Q: An aspartate stands out as the only strand residue in a site otherwise made of helices and loops. It belongs to the anti-anti-sigma regulatory factor SpoIIAA from the Chlorobium/Pelodictyon group.

The target sequence is: MEFSVDTSAGVRVGVAILPERIDAASCAELQAAAAGWLKQTANLVFDCSGLDFIDSSGLGVLVSTLRKTIEQDGDLKLACLGMKASMLMELTKAKRLFSIHPDAVSAIAAFHGGVRQ

The starting 66-residue minibinder is: SEESEESSEEFRERIKKLQKEAFRDLRQIASSAIGREAAKKLIKFLFEDGFDEEVLMRLIRRFLNN

This is the structural model for those sequences.
Amino acid sequence: MEFSVDTSAGVRVGVAILPERIDAASCAELQAAAAGWLKQTANLVFDCSGLDFIDSSGLGVLVSTLRKTIEQDGDLKLACLGMKASMLMELTKAKRLFSIHPDAVSAIAAFHGGVRQ
Amino acid sequence: SEESEESSEEFRERIKKLQKEAFRDLRQIASSAIGREAAKKLIKFLFEDGFDEEVLMRLIRRFLNN
């Protein structure tokens, strides 16, 4: 998983490129990686452009990570959701929890001035 | 302002009310097999794992108001 920090929005925004698959077998790796990323910044973007499959275990990691960003007065934003991930988010109403953007650039820009909506 | 700052008890009652409303939505989601597994994760997150009541309130409000 690739991770970088962008400062163009006036705050530190961590951008992580998610793997192709996040399920019960692989979600622990994402959870551990996110714990490390949260030490660098509480403002995260998950770039889902390469994400082809996610199940309820992967959803649990996303929601847990969101809670941790909010605990640190930040946010987790999702970018480039594919059809399968978008459908899971819609069916579970989980998209209500997340700020969802068409691309990483727009997700990063949404942190501008510390605005979290 | 906080002329009448909410007591711990009043805050917890507001949380319970919002959790009940969120639970109705989650029950509706659980009507399918994939929705049921996802609802279990959301219930855990919104009801069982949240220890900071202010953070929990912010997340429940997002869930209900988005």

What do the comparisons rest on?

A: All structures and binding outcomes are computed, with no experiment behind them. Each step changes the incumbent, the best design so far, and is compared with it. Changed residues are always the binder's, and the partners they touch are the target's.

Q: What does L42F/D49Q do?

A: Both sit in helix 2, where Leu42 grazes the target's Val63, Thr92 and Leu97, and Asp49 has no stable partner. Predicted binding is weaker. No reliable pose emerges, and the two changes cannot be separated here.

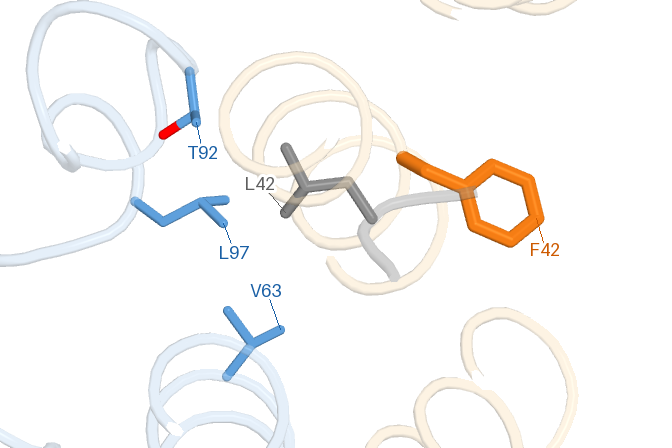
L42F is overlaid on the incumbent's pose near Val63, Thr92 and Leu97, with the old side chain gray, the new one orange and target residues blue. Only one of the repeated predictions is pictured each time, with dashes for its possible hydrogen bonds; some don't hold up in repeat predictions, and the text doesn't count them.

Q: And E37N/V55F/R62M/F63W?

A: Glu37 brushes Ser56. In helix 3, Val55 rests on Ile70 and Glu71, while Arg62 forms a salt bridge with Asp75, the strand aspartate, and both packs on Leu97 and hydrogen-bonds to its backbone. Phe63 lies against Lys93 and Leu97, with a backbone hydrogen bond to Arg96. The set is predicted to impair binding. Its placement is uncertain; losing the salt bridge and enlarging two packed side chains could both contribute.

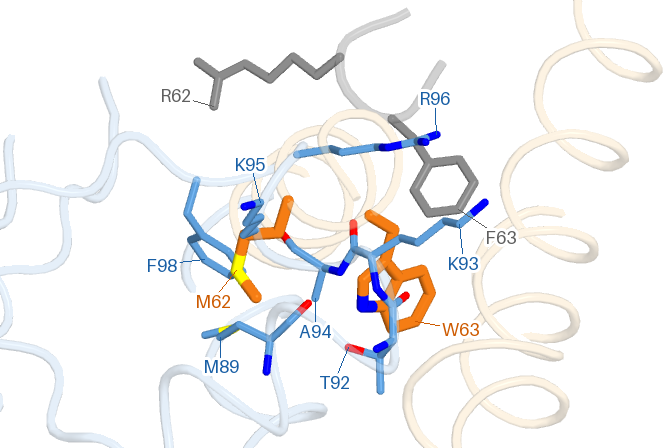
R62M and F63W are overlaid on the incumbent's pose near the target's Lys93 and Arg96.

Q: How does D25W/F45D fare?

A: Asp25, in helix 1, pairs with Arg96, and Phe45, in helix 2, covers Val63, Ser64 and Arg67. The variant ranks lower, without a dependable pose. It removes a charge pair and puts a carboxylate by a hydrophobic valine, either of which may be costly.

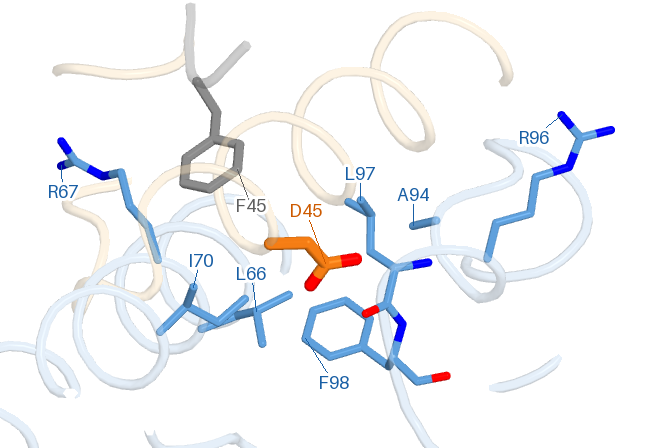
F45D is overlaid on the incumbent's pose, with the target's Leu66, Arg67 and Ile70.

Q: What about L42K/R62K/F63M/N66V?

A: Leu42 is near Val63, Arg62 holds Asp75 and Leu97, Phe63 meets Lys93 and Leu97, and the terminal Asn66 has no lasting contact. This is a predicted loss, with no trustworthy pose. Lys42 might bury a charge, and Lys62 offers fewer hydrogen bonds than arginine.

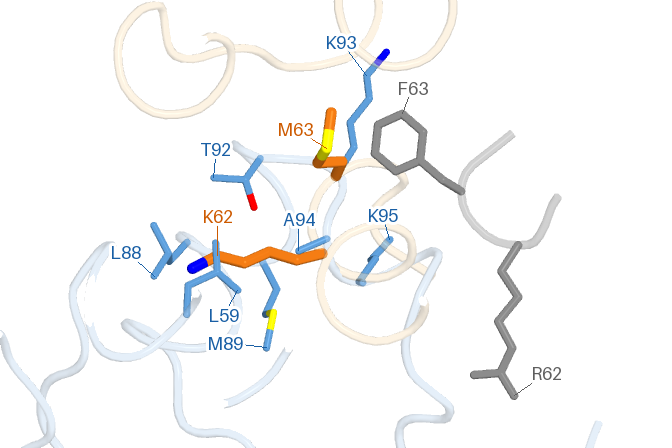
F63M and R62K are overlaid on the incumbent's pose, with the target's Thr92 and Lys93.

Q: What happens with I34A?

A: Ile34, in helix 2, only skims Leu88. Shortening it is predicted to be damaging and leaves the pose unresolved. So faint a contact explains little, though isoleucine may also support the binder's fold.

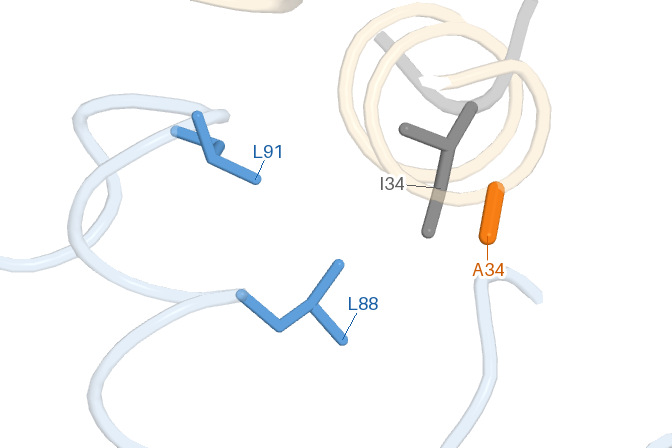
I34A is shown beside the target's Leu88 and Leu91.

Q: And A38L/R62T?

A: Ala38, in helix 2, sits against Thr92, and Arg62 spans Asp75 and Leu97. The pair ranks lower and cannot be placed reliably. Leucine may crowd Thr92, while threonine is short and uncharged.

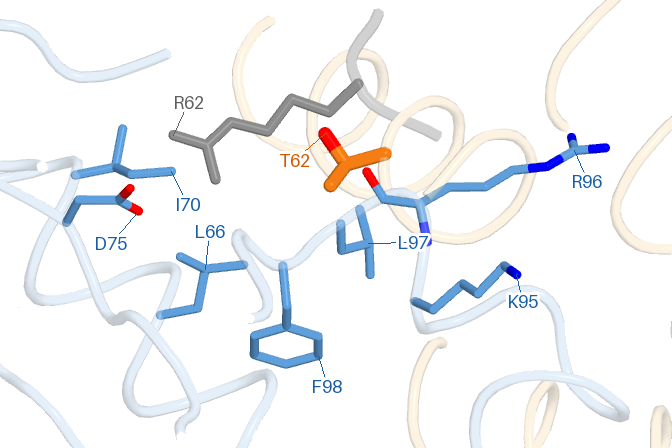
R62T is overlaid on the incumbent's pose near the target's Asp75 and Leu97.

Q: What does F45I/L46I/R58K/N66Y do?

A: Phe45 covers Val63, Ser64 and Arg67, while Arg58 leans on Ile70 near the like-charged Arg116. Leu46 and Asn66 have no steady partners. Predicted binding is stronger, and this becomes the incumbent.

Ile45 packs on Gly60, Val63 and Ser64, and both new isoleucines make backbone hydrogen bonds with Arg67. Lys58 just brushes Ile70 and Asp73, Tyr66 stays free, and the binder's Asp25 switches from Arg96 to Lys93. A closer helix fit or less repulsion could help, but no change is isolated.

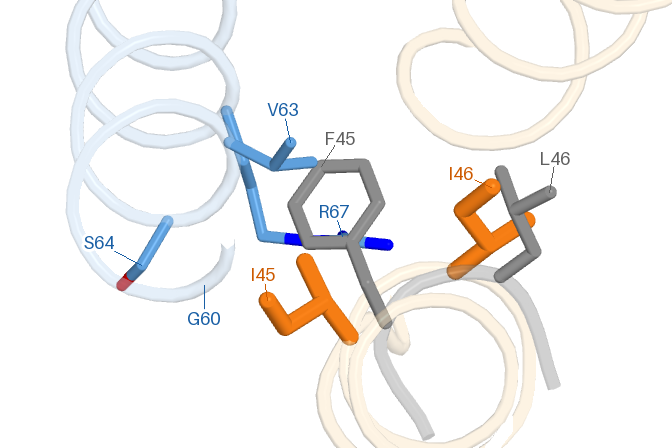
F45I and L46I are shown with the target's Gly60, Val63, Ser64 and Arg67.

Q: How about I29Y/D49Y/G50W/R62Y?

A: Ile29, in helix 1, packs on Thr92 and Lys93. Asp49 lacks a partner, the loop residue Gly50 grazes Arg67, and Arg62 bridges to Asp75. The predicted loss is large, with no credible pose. Four new aromatics may be hard to accommodate, and the bridging charge is gone.

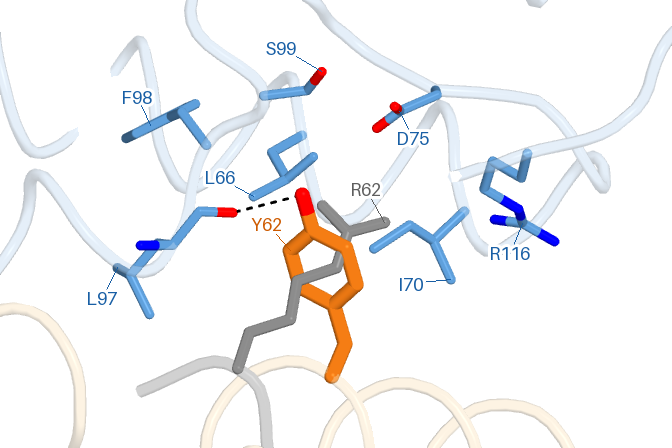
R62Y is shown with the target's Ile70, Asp75 and Leu97.

Q: What does L42F do alone?

A: Leu42 now packs on Val63. With phenylalanine, predicted binding is much weaker and the placement uncertain. The ring may fit poorly in this particular design, but no contacts establish why.

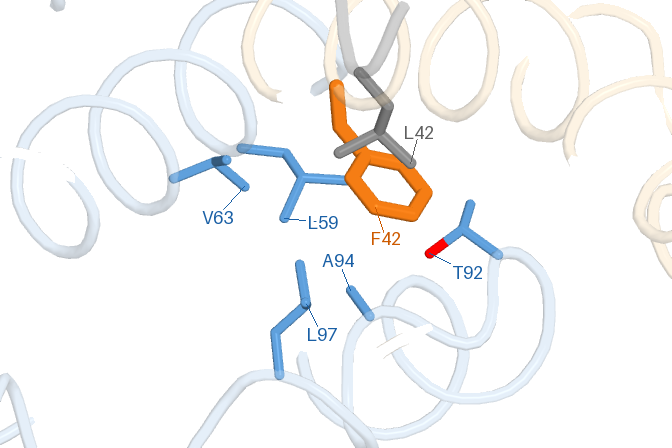
L42F is shown among the target's Leu59, Val63, Thr92 and Ala94.

Q: And D25E/N65Q?

A: Asp25 pairs with Lys93, and Asn65, in the tail, rests on Arg96. The pair is predicted to be advantageous and is carried forward. Glu25 forms salt bridges with both Lys93 and Arg96, while Gln65 still packs on Arg96. Glutamate's extra methylene plausibly lets it reach both charges, though Gln65 may contribute.

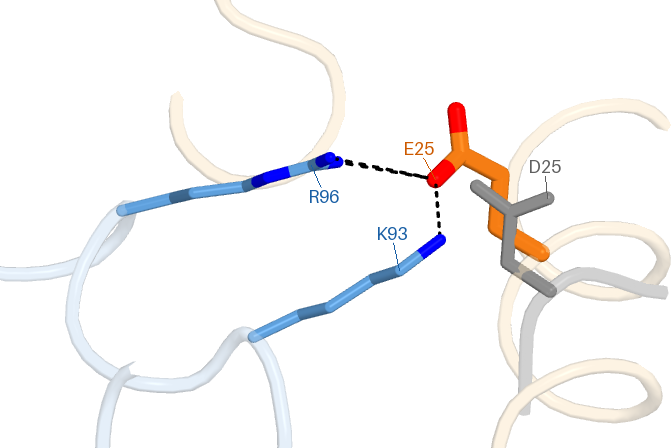
D25E is shown with the target's Lys93 and Arg96.

Q: What does L42F/D49Q do on this incumbent?

A: Leu42 still contacts Val63, and Asp49 has no consistent partner. The variant ranks far lower. With no reliable pose, this step alone cannot say which change is responsible.

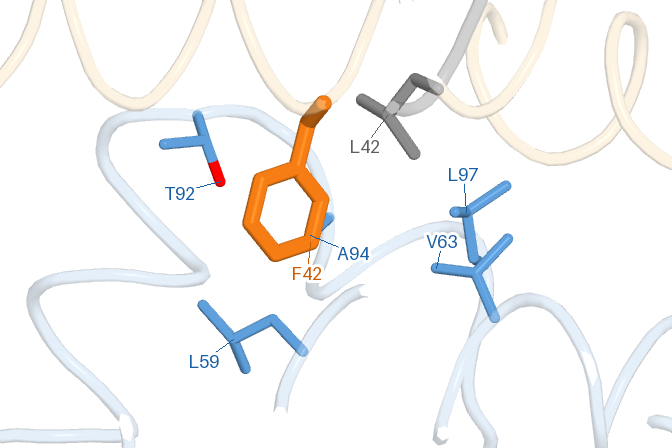
L42F is shown near the target's Val63, Ala94 and Leu97.

Q: How does E25R/A38G/K41M/F63Q fare?

A: Glu25 bridges Lys93 and Arg96, Ala38 meets Thr92, and Lys41, in helix 2, lies on Ser56. Phe63 packs on Lys93 and has its backbone bond to Arg96. The set is predicted to impair binding severely, leaving the pose undefined. Arg25 may be repelled by the two positive residues, and Gly38 may loosen the helix.

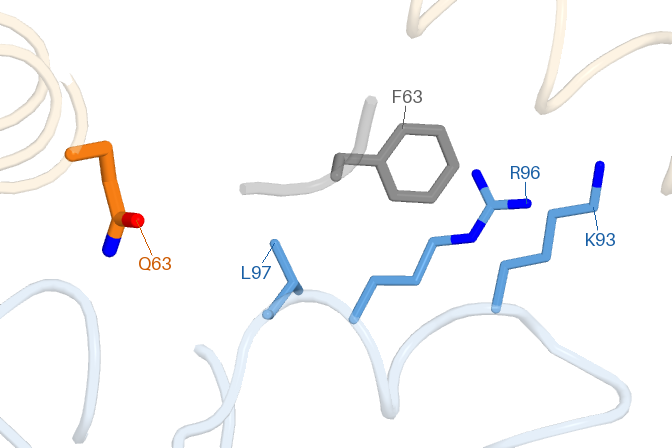
F63Q is overlaid on the incumbent's pose near the target's Lys93, Arg96 and Leu97.

Q: And L42F alone, with Glu25 and Gln65 present?

A: Leu42 again starts against Val63. This time the change is predicted to improve binding, and it joins the incumbent. Phe42 reaches Leu59, Val63, Thr92 and Ala94, apparently filling a largely hydrophobic patch, and the binder's Ile34 now packs on Leu88.

The same change ranks far lower before D25E/N65Q, so its benefit seems to depend on that background. This design also differs from the L42F/D49Q variant on the same incumbent only at position 49. That implicates Gln49 there, for reasons the contacts do not reveal.

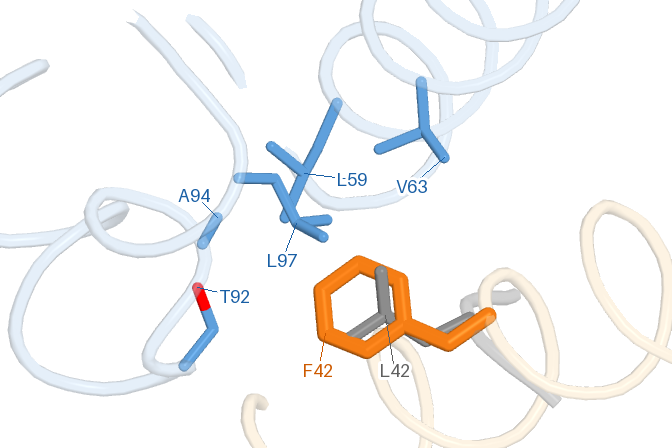
L42F is shown with the target's Leu59, Val63, Thr92 and Ala94.

Q: What about G35A?

A: Gly35, in helix 2, has no steady target contact. Adding a methyl group brings a large predicted loss. Ala35 packs on Leu91, and other contacts shift: the binder's Ala38 moves from Thr92 to Ser56, Ala39 meets Thr92, and Lys41 hydrogen-bonds to Ser57. Its Ile34 loses Leu88, and its Ile46 loses Val63. The methyl probably nudges the helix out of its better fit.

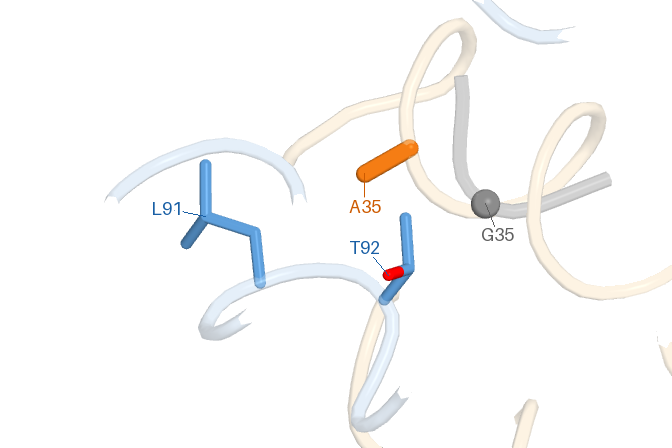
G35A is shown beside the target's Leu91 and Thr92.

Q: And I34F/I45Q/G50D/L59H?

A: Ile34 rests on Leu88, Ile45 covers Gly60, Val63 and Ser64, and Gly50 skims Arg67. The binder's Leu59, in helix 3, packs on Leu66, Arg67 and Ile70. Predicted binding is far weaker, with no dependable pose. Polar replacements at two hydrophobic contacts are a plausible cause.

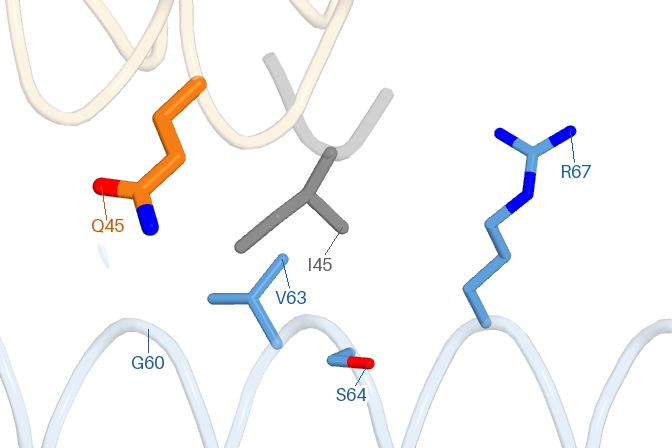
I45Q is overlaid on the incumbent's pose near the target's Gly60, Val63, Ser64 and Arg67.

Q: What does I29T/A38K/F42M/R62E do?

A: Ile29, Ala38 and Phe42 all touch Thr92, among other partners, and Arg62 holds Asp75 and Leu97. The combination is predicted to be highly damaging and cannot be placed with confidence. Glu62 would face a like charge, and packing around Thr92 may also suffer.

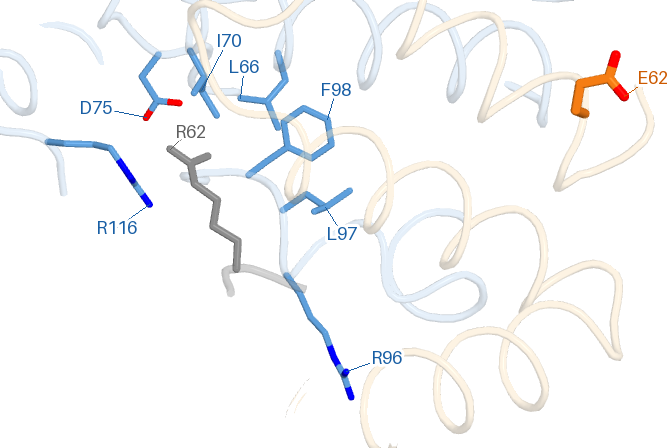
R62E is overlaid on the incumbent's pose near the target's Asp75 and Leu97.

Q: How about D49Q/V55T?

A: Asp49 remains without a partner, while Val55 packs on Arg67, Ile70 and Glu71. The variant ranks far lower, and its pose is uncertain. Threonine may put a hydroxyl into a nonpolar contact, but Gln49 is already suspect.

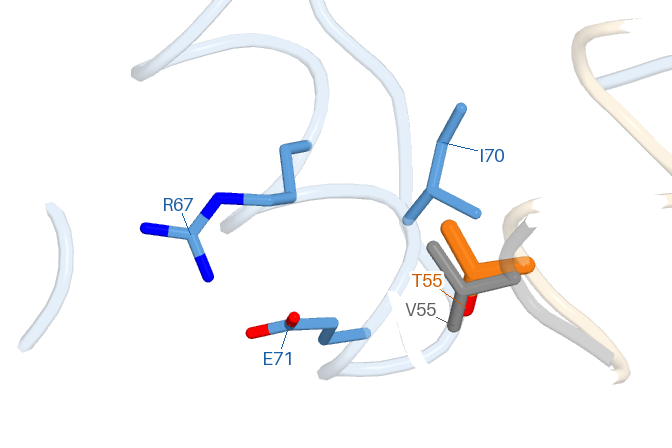
V55T is shown with the target's Arg67, Ile70 and Glu71.

Q: Which design is best overall?

A: The one carrying D25E/L42F/F45I/L46I/R58K/N65Q/N66Y ranks far above the start and has a confidently predicted interface.

Its sequence is: SEESEESSEEFRERIKKLQKEAFRELRQIASSAIGREAAKKFIKIIFEDGFDEEVLMKLIRRFLQY

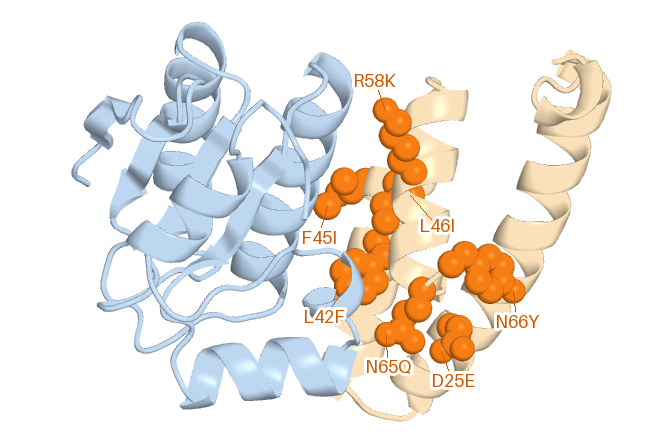
The final complex shows the target in pale blue, the binder in pale orange and side chains that differ from the start as orange spheres.

Q: What does this target want from a binder?

A: The predictions favor a hydrophobic center with complementary charges around it. On binder helix 2, Phe42 covers the target's Leu59, Val63, Thr92 and Ala94, though it is favored only with Glu25 and Gln65 present. Ile45 and Ile46 also meet Val63, and Ile34 reaches Leu88. Elsewhere, the binder's Val55 and Leu59 pack around Ile70, and Ile29 and Phe63 lie against Lys93.

The favored charges are glutamate at binder position 25, facing Lys93 and Arg96, and arginine at 62, facing Asp75. Every variant replacing Arg62 ranks lower, although each carries other changes too.

The predictions argue against enlarging Gly35, shortening Ile34 or putting glutamine at 49. Less directly, they disfavor bulk at 38, polar groups at the hydrophobic contacts and reversal of either favored charge.